Mutations in a minibinder designed against Ribonuclease VapC

A lysine marked the start of an exposed strand at the chosen site on Ribonuclease VapC, from Candidatus Daviesbacteria, next to a hydrophobic surface lined by helices. Every structure and effect described here was computed, and none came from a binding measurement.

Target sequence: MEIALDTNIFILAYDKKTPKGDIARKLLQKNKESNTRIFISVIVIEEFLVRIYKQELEKDILKYEDFITAGGFITVVEVNRQIARTAAKLRAEYSSLRTPDAIHLATAIVSGAKLFITTDKRIPKNIKGLKVIVLSKTN

Starting binder sequence: QTLREGYLFYLGFALAKALDENDGGDVVQSVEIYIDDDGDVNIDITFKDGRERSFRIPLSLFDEDDEDANIDVAADVIHEIMDDIAQ

Co-folded model of the target and the binder:
């Protein structure tokens, strides 16, 4: 199974103060033990590391990057020209779509992911060739 | 609530796997999984032809102290969903 994720699962898994982080970490570990392939844009790393820099924890930056990538299990995809073109096409088609989300979706499409799991209700749900699963606390 | 947010992620990944592994999953365009005001988990499925189906996991079936029980409930609901899709 090929899936793509947005940043919020990693924000959840980083939260050590509550049990939600423990469940998210266990979920990532379970998928590591399966034949599931997980793709993220390099922008996920950027979005996550903002909080690491704000907390002045950057001396251990490689540890936090290793956490995001699950020790190399998760494939990090660079933003190349094909992804940029695909993101531009998505933004032309979905006028409310902002650049970071367009890059996440384009990364999913270009990487061959069939599923995109997000917590953002604003993500378009009718993208051809991509199933969208939205997880939210309230509808 | 925090523990149930993690449960949503588990349920989303488990359902994604079921949809990918079964040919019937091709008719699904999107899924929304959320906790309503009563604390119940709702699973709203939109099909490629525009039809919609909804499924619910009552809060009473969630055991914060027994992760295996929660996984079993999720498996049962996913089985129900996949059976319904196959009709």
């Amino acid at each position: 199974m090929e899936i793509a994720l947005d940043t919020n699962i990693f924000i959840l898994a980083y939260d050590k103060k509550t049990p939600k982080g423990d469940i998210a970490r266990k979920l990532l570990q379970k998928n590591k033990e399966s034949n599931t392939r997980i793709f993220i844009s390099v922008i996920v790393i950027e979005e996550f590391l903002v909080r690491i820099y704000k907390q002045e924890l950057e001396k251990d930056i490689l540890k936090y990057e290793d956490f995001i990538t699950a020790g190399g299990f998760i494939t990090v995809v660079e933003v190349n020209r094909q992804i940029a073109r695909t993101a531009a096409k998505l933004r032309a088609e979905y006028s409310s779509l902002r650049t970071p989300d367009a890059i996440h979706l384009a990364t999913a499409i270009v990487s061959g992911a069939k599923l995109f799991i997000t917590t953002d209700k604003r993500i378009p749900k009718n993208i051809k060739g991509l199933k969208v699963i939205v997880l939210s606390k309230t509808n | 609530q925090t523990l149930r947010e993690g449960y949503l992620f588990y349920l989303g990944f488990a359902l994604a796997k079921a949809l990918d592994e079964n040919d019937g999953g091709d008719v699904v365009q999107s899924v929304e999984i959320y906790i309503d005001d009563d604390g119940d988990v709702n699973i709203d499925i939109t099909f490629k032809d525009g039809r919609e189906r909804s499924f619910r996991i009552p809060l009473s079936l969630f055991d914060e102290d027994d992760e295996d029980a929660n996984i079993d409930v999720a498996a049962d609901v996913i089985h129900e969903i996949m059976d319904d899709i196959a009709q």

That lysine was target K131. The 87-residue binder laid its first helix on the hydrophobic surface and paired its first strand with the target's backbone from V132 to K137. Each mutant was compared with the parent, the best design up to that point. Mutated residues always belonged to the binder.

The first mutant combined E5->R, Y7->W and Y34->R. In the first helix, E5 had formed salt bridges with target K20 and K137 and Y7 had grazed target I23, while Y34, in the strand, had rested on target N139. The set did not change predicted binding appreciably, and the parent was kept. R5 lay against target L12, W7 met I23 more fully, and R34 only brushed target S136. The salt bridges were apparently dispensable, or offset by the new packing.

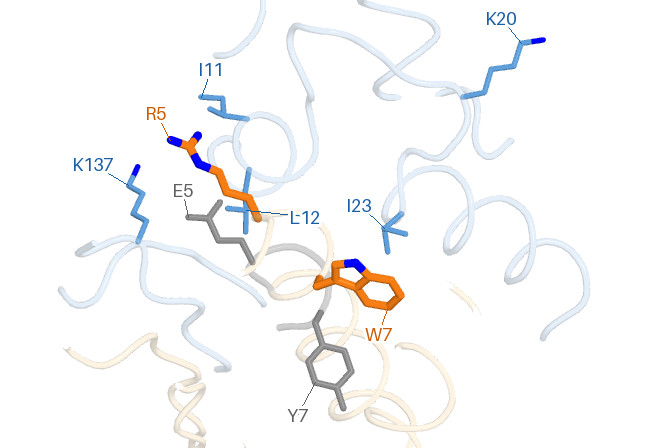
E5->R and Y7->W near target L12, K20, I23 and K137, with old side chains in gray, new ones in orange and target residues in blue. Only one of the repeated predictions is pictured each time, with dashes for its possible hydrogen bonds; a bond that most other predictions lack is treated as absent in the text.

L8->F, F9->I and V28->R came next. Helix residue F9 had sat among target I9, L12, T119 and L135, whereas L8 had skimmed target L135 and S136 and loop residue V28 had skimmed target K131. The mutations appeared to impair predicted binding severely. The complex could not be modelled reliably. Possible causes included a beta-branched residue in the helix and an arginine close to a target lysine.

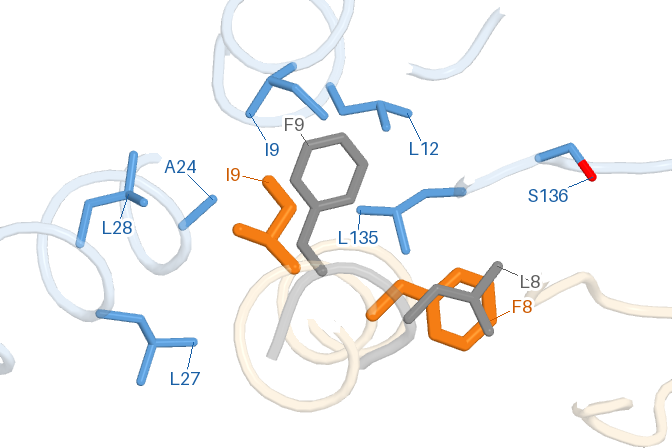
F9->I and L8->F near target I9, L12, L135 and S136.

Another mutant carried D26->Q, Q29->Y and I35->D. D26 had formed a salt bridge with target K131. In the strand, Q29 had hydrogen bonded to the backbone of target K125, I127, L130 and V132, and I35 to that of K137. Here, predicted binding got much worse. Q26 made no lasting contact, D35 bonded to target T138, and Y29 lay on target K125 and N126 without the backbone pairing to V132. Disturbance at both ends of the paired strand may have been responsible.

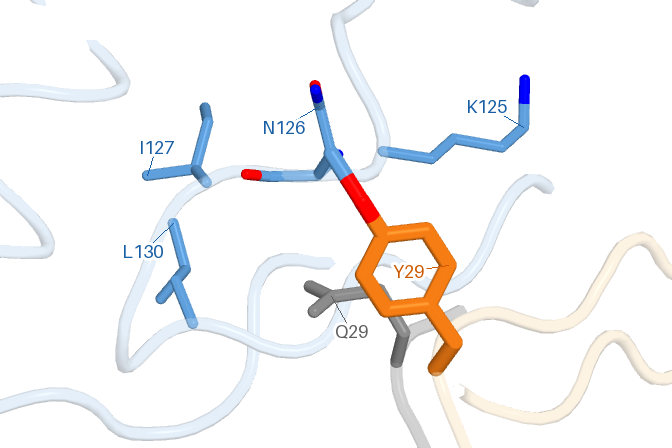
Q29->Y beside target K125, N126, I127 and L130.

L3->F, F9->Y and V28->L were then introduced. L3, near the amino terminus, had touched target P19 and I23, F9 had occupied its hydrophobic patch, and V28 had grazed target K131. Judged against the parent, the mutant showed little change in computed binding and was set aside. F3 left the target, Y9 retained target L12, T119 and L135, and L28 still only grazed K131. The patch seemed to accommodate an added hydroxyl.

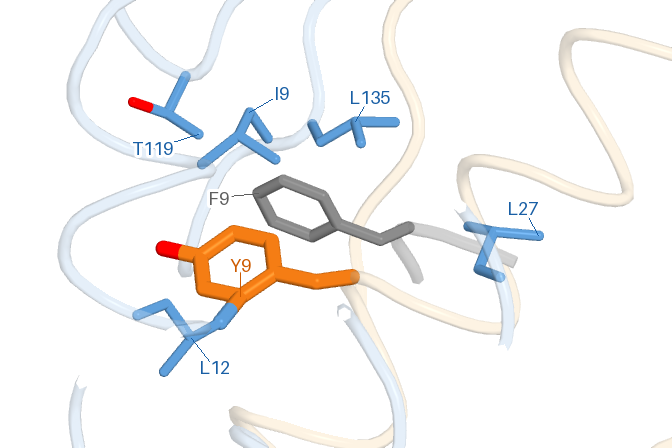
F9->Y among target I9, L12, T119 and L135.

The next mutations were Q1->N, F13->A and E32->F. Q1 had no persistent contact, and strand residue E32 had rested on target V134. F13 had reached from the helix into a pocket formed by target I3, L5, I9, L27, N31 and I117. With these mutations, recognition of the target was predicted to deteriorate sharply. No dependable binding mode emerged. Emptying the pocket was the likeliest explanation, although F13->A was not tested alone.

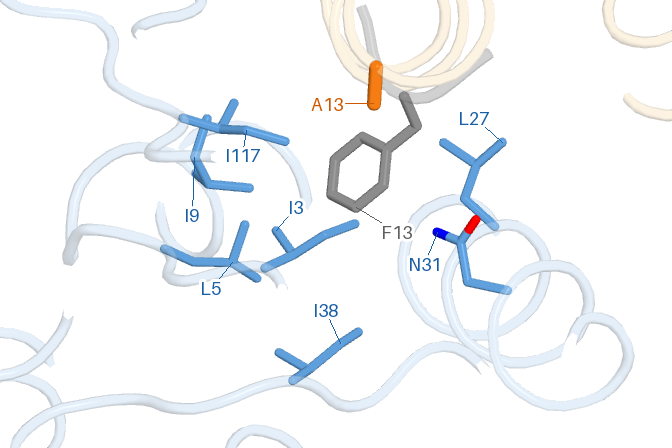
F13->A in the pocket of target I3, L5, I9, L27 and I117.

T2->D, D20->L and S30->D were made together. T2 had touched target P19 and K20, helix residue D20 had touched target M1, and strand residue S30 had touched target K125. As a variant of the parent, this mutant was a far weaker predicted binder. Its placement was too uncertain to assign contacts. Aspartate is a poor strand former, and leucine removed a charge near the target's amino terminus, so either could have contributed.

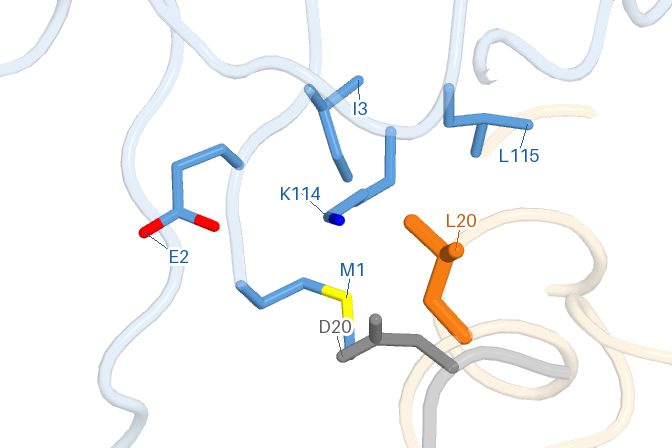
D20->L near target M1, K114 and L115.

K17->R, Q29->M and E67->T followed. K17, in the first helix, had lain against target M1, Q29 had bonded to the target loop and strand, and E67, in the second helix, had formed a salt bridge with target K26. These mutations made no real difference to modelled binding, and the parent stayed. R17 added a hydrogen bond to target N31, and T67 touched target I23. M29 lost the bonds to the loop but kept the backbone pairing with target V132, suggesting that the pairing mattered more.

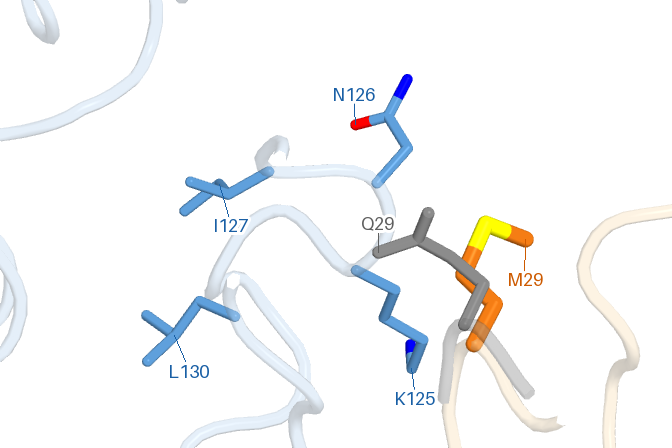
Q29->M beside target K125, N126, I127 and L130.

A further mutant contained D20->I, V28->Y and E67->Q, replacing residues that had touched target M1, grazed K131 and paired with K26, respectively. The combination appeared to weaken computed binding greatly. I20 contacted target M1, L115 and K131, Y28 hardly reached K131, and Q67 met target I23. Binder F9 meanwhile exchanged target T119 and L135 for A24 and L27, which suggested a displaced helix. This was the second large loss to accompany a hydrophobic residue at binder position 20.

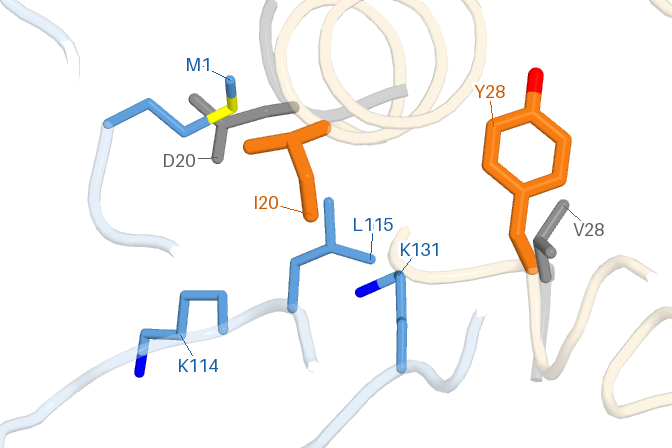
D20->I and V28->Y near target M1, L115 and K131.

F13->I, A16->K and I35->V were examined next. F13 had filled the pocket, A16 had faced target L115 from the next helical turn, and the backbone of I35 had paired with target K137. When it came to this mutant, predicted binding fell steeply. No trustworthy complex was obtained. Isoleucine probably lacked the reach of phenylalanine, and lysine may have been too long and polar for the space beside L115.

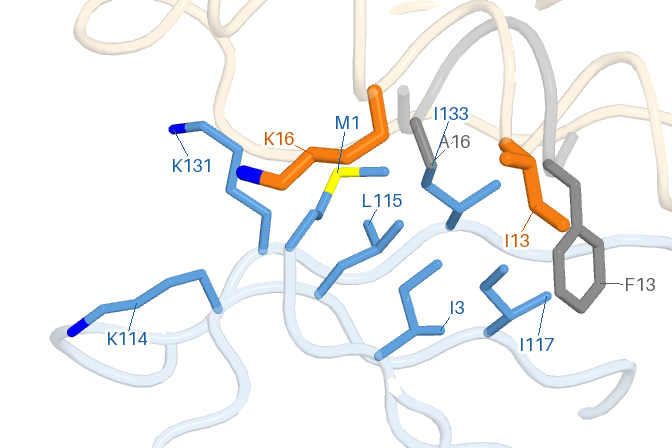
F13->I and A16->K near target I3, L115, I117 and I133.

G6->Y, F9->L and Y10->F all fell in the first helix. G6 had lightly touched target K20 and I23, F9 had contacted target I9, L12, T119 and L135, and Y10 had skimmed target L27 and K30. Relative to the parent, the mutations conferred improved predicted binding, and this mutant became the parent. Y6 lay across target I23 and L27, L9 met target L12 and A13, and F10 settled on L27. Fuller hydrophobic coverage of the target's helices plausibly explained the gain, as may the replacement of helix-destabilizing glycine, but the contributions could not be separated.

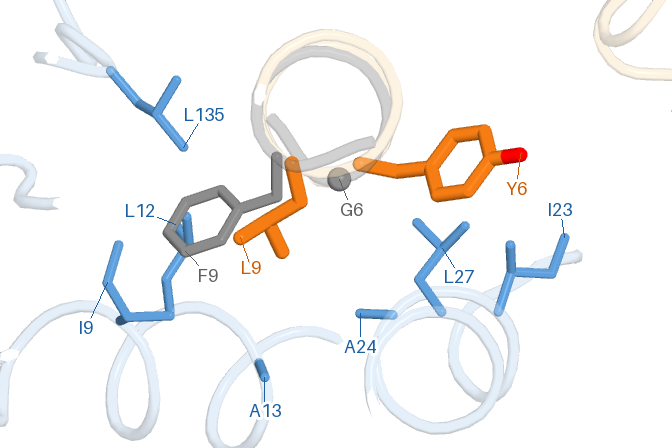
F9->L and G6->Y against target L12, A13, I23 and L27.

The new parent received E5->W, G25->E and D26->W. E5 now rested on target L12, while in the loop the G25 backbone had bonded to target K131 and D26 had only brushed it. Recognition of the target was expected to continue essentially unaltered, so none was adopted. W5 spread over target L12, L135, S136 and K137, but both loop residues disengaged and binder L9 lost L12. Gains and losses may have cancelled.

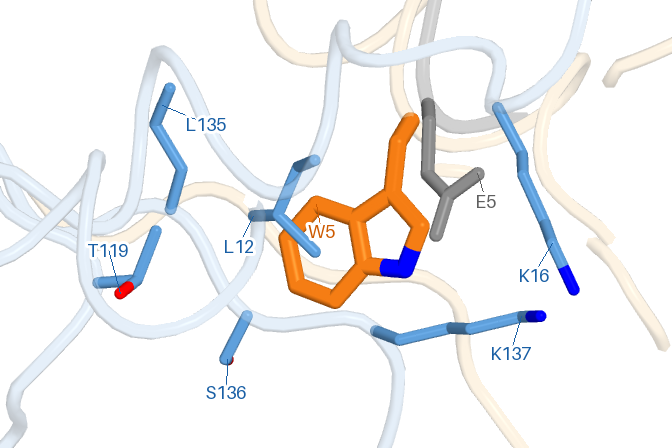
E5->W near target L12, L135, S136 and K137.

F13->L, I33->L and D37->A were tested together. F13 had contacted target I3, L5, L28 and I117, strand residue I33 had paired with target V134 and S136 and touched L135, and D37 had grazed target N139. The resulting variant was a weaker predicted binder than the parent. L33 kept its contacts and A37 had none, while L13 touched target L27 and L28 but no longer I3, L5 or I117. As with alanine and isoleucine, a smaller side chain probably left the pocket underfilled.

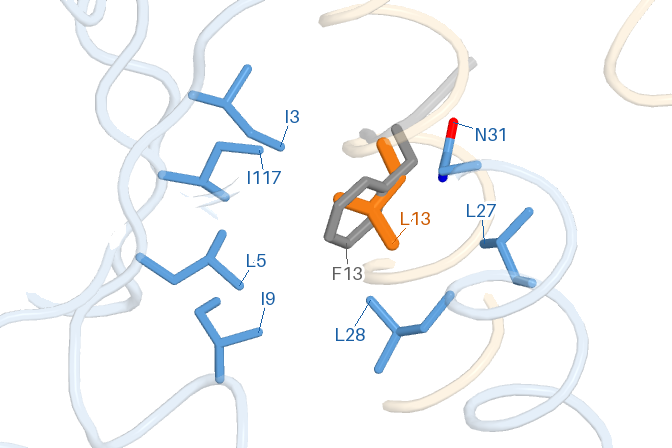
F13->L among target I3, L5, L27, L28 and I117.

The following mutant held Q1->H, T2->S and L19->I. Neither Q1 nor T2 had a stable target contact in the parent, and helix residue L19 had just reached target I133. The mutations helped predicted binding and were carried forward. H1 and S2 remained free, and I19 brushed target L115 and K131, so their own contacts did not explain the gain. Elsewhere, binder D23 and D26 formed salt bridges with K131, a possible indirect benefit, while binder Q29 lost its bonds to the target loop.

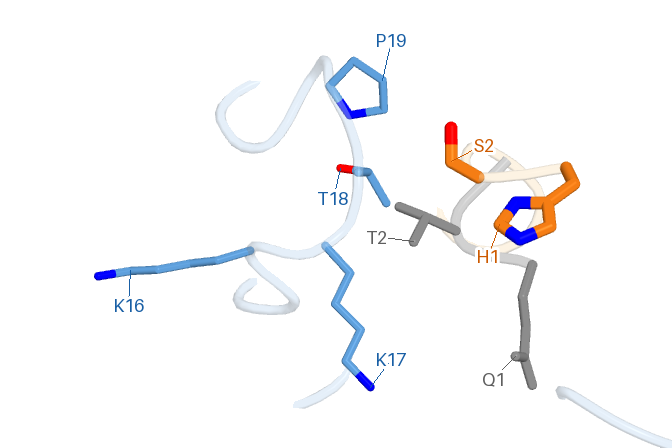
T2->S and Q1->H near target K16, K17, T18 and P19.

Y6->F, D23->L and S30->P were applied to this parent. Y6 had rested on target I23, loop residue D23 had paired with target K131, and S30 had touched target K125 and V132. The set appeared to impair modelled binding badly. The binder could not be placed with any certainty. Proline probably distorted the pairing strand, and leucine could not form the salt bridge, so the loss of the tyrosine hydroxyl could not be judged.

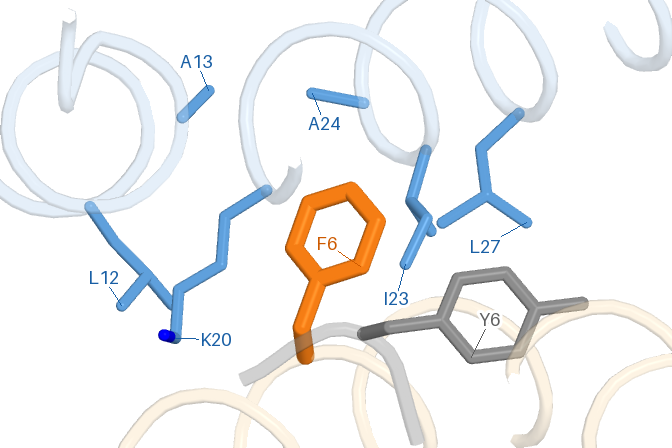
Y6->F near target K20, I23 and L27.

E32->D, F47->L and I71->D came next. E32 had formed a salt bridge with target K121, touched V134 and hydrogen bonded to S136. F47, in the second strand, had no steady contact, and I71, in the second helix, had grazed target K30. For this mutant, computed binding stayed about where it was, and the parent was retained. D32 paired with target K125 instead, L47 stayed clear of the target, and D71 still grazed K30. Either lysine seemed an adequate partner for an acid at position 32.

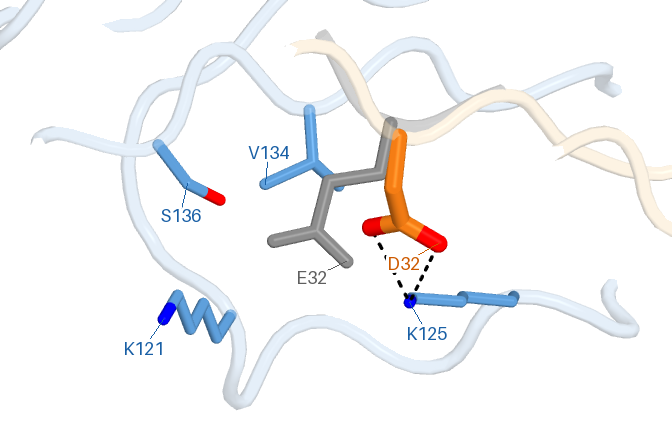
E32->D near target K121, K125, V134 and S136.

Another set comprised A16->D, Q29->F and E67->W. A16 had lightly contacted target M1, L115, I117 and I133, Q29 had touched target K125 and N126 and paired with V132, and E67 had formed a salt bridge with target K30. Compared with the parent, the mutations conferred greatly diminished predicted binding. No credible arrangement of the chains was found. Like lysine earlier, aspartate at position 16 put a charge against a hydrophobic surface, though either aromatic residue might also have interfered.

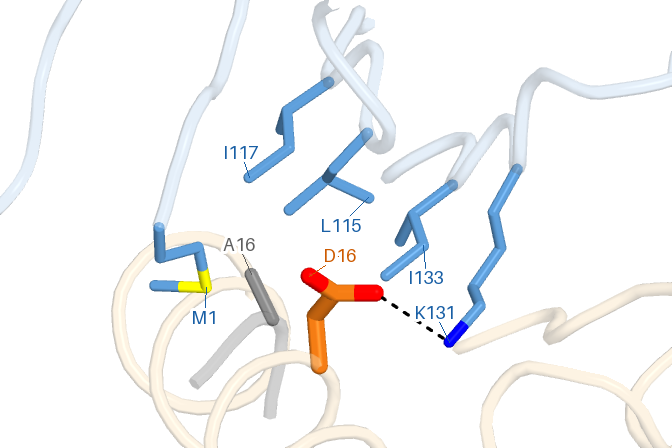
A16->D facing target M1, L115, I117 and I133.

Y6->F and Q29->F were also combined with L8->D. Y6 had lain on target I23, L8 on target K137, and Q29 had paired with target V132. With all three in place, recognition was predicted to deteriorate markedly. F6 kept I23, D8 only skimmed target L135 and S136, and F29 touched target K125 and N126 but lost the V132 pairing. Tyrosine had done the same, suggesting that a ring at position 29 loosened the strand, although aspartate may also have weakened the helix.

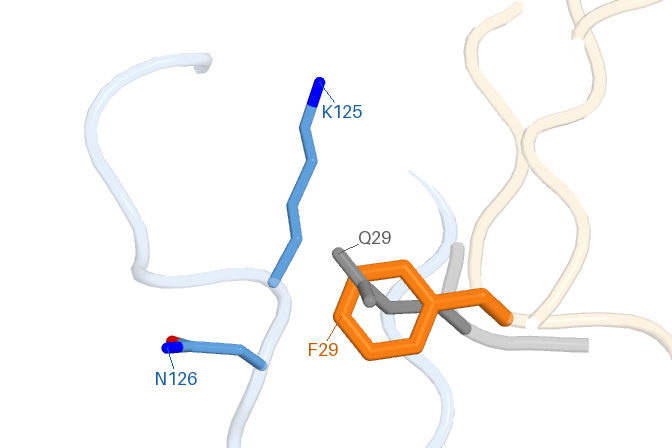
Q29->F beside target K125 and N126.

The best design overall carried Q1->H, T2->S, G6->Y, F9->L, Y10->F and L19->I. It had better predicted binding than the starting design and a confidently modelled interface.

Final binder sequence: HSLREYYLLFLGFALAKAIDENDGGDVVQSVEIYIDDDGDVNIDITFKDGRERSFRIPLSLFDEDDEDANIDVAADVIHEIMDDIAQ

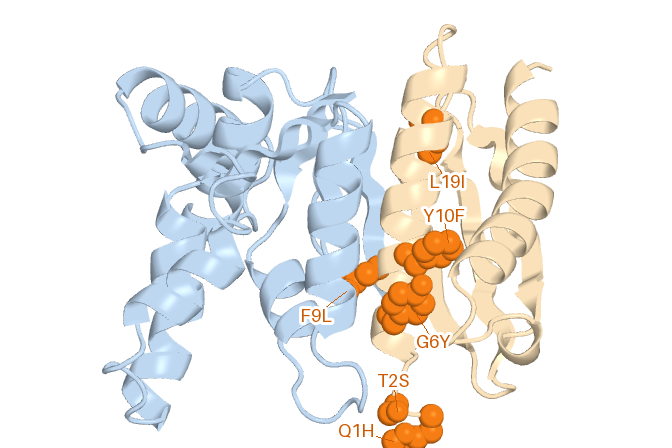
The final complex, with the target in pale blue, the binder in pale orange and side chains that differ from the start as orange spheres.

The predictions favored a hydrophobic helix face alongside an intact strand pairing. On the helix, they favored phenylalanine at binder position 13 for the pocket of target I3, L5, L28 and I117, with Y6, L9 and F10 covering target L12, A13, I23 and L27, and a small, uncharged residue at 16. On the strand, they favored backbone bonds from binder Q29, V31 and I33 to target V132, V134 and S136, with glutamine or methionine at 29. Acidic side chains at binder positions 23, 26 and 32 suited the target lysines K131, K121 and K125, although individual salt bridges could be lost without an evident penalty.

Because mutations came in groups, the features to avoid were inferred from the sets that lowered predicted binding. They were smaller side chains at binder position 13, charges at 16, hydrophobic replacements for D20, aromatic rings at 29, and proline or aspartate at 30.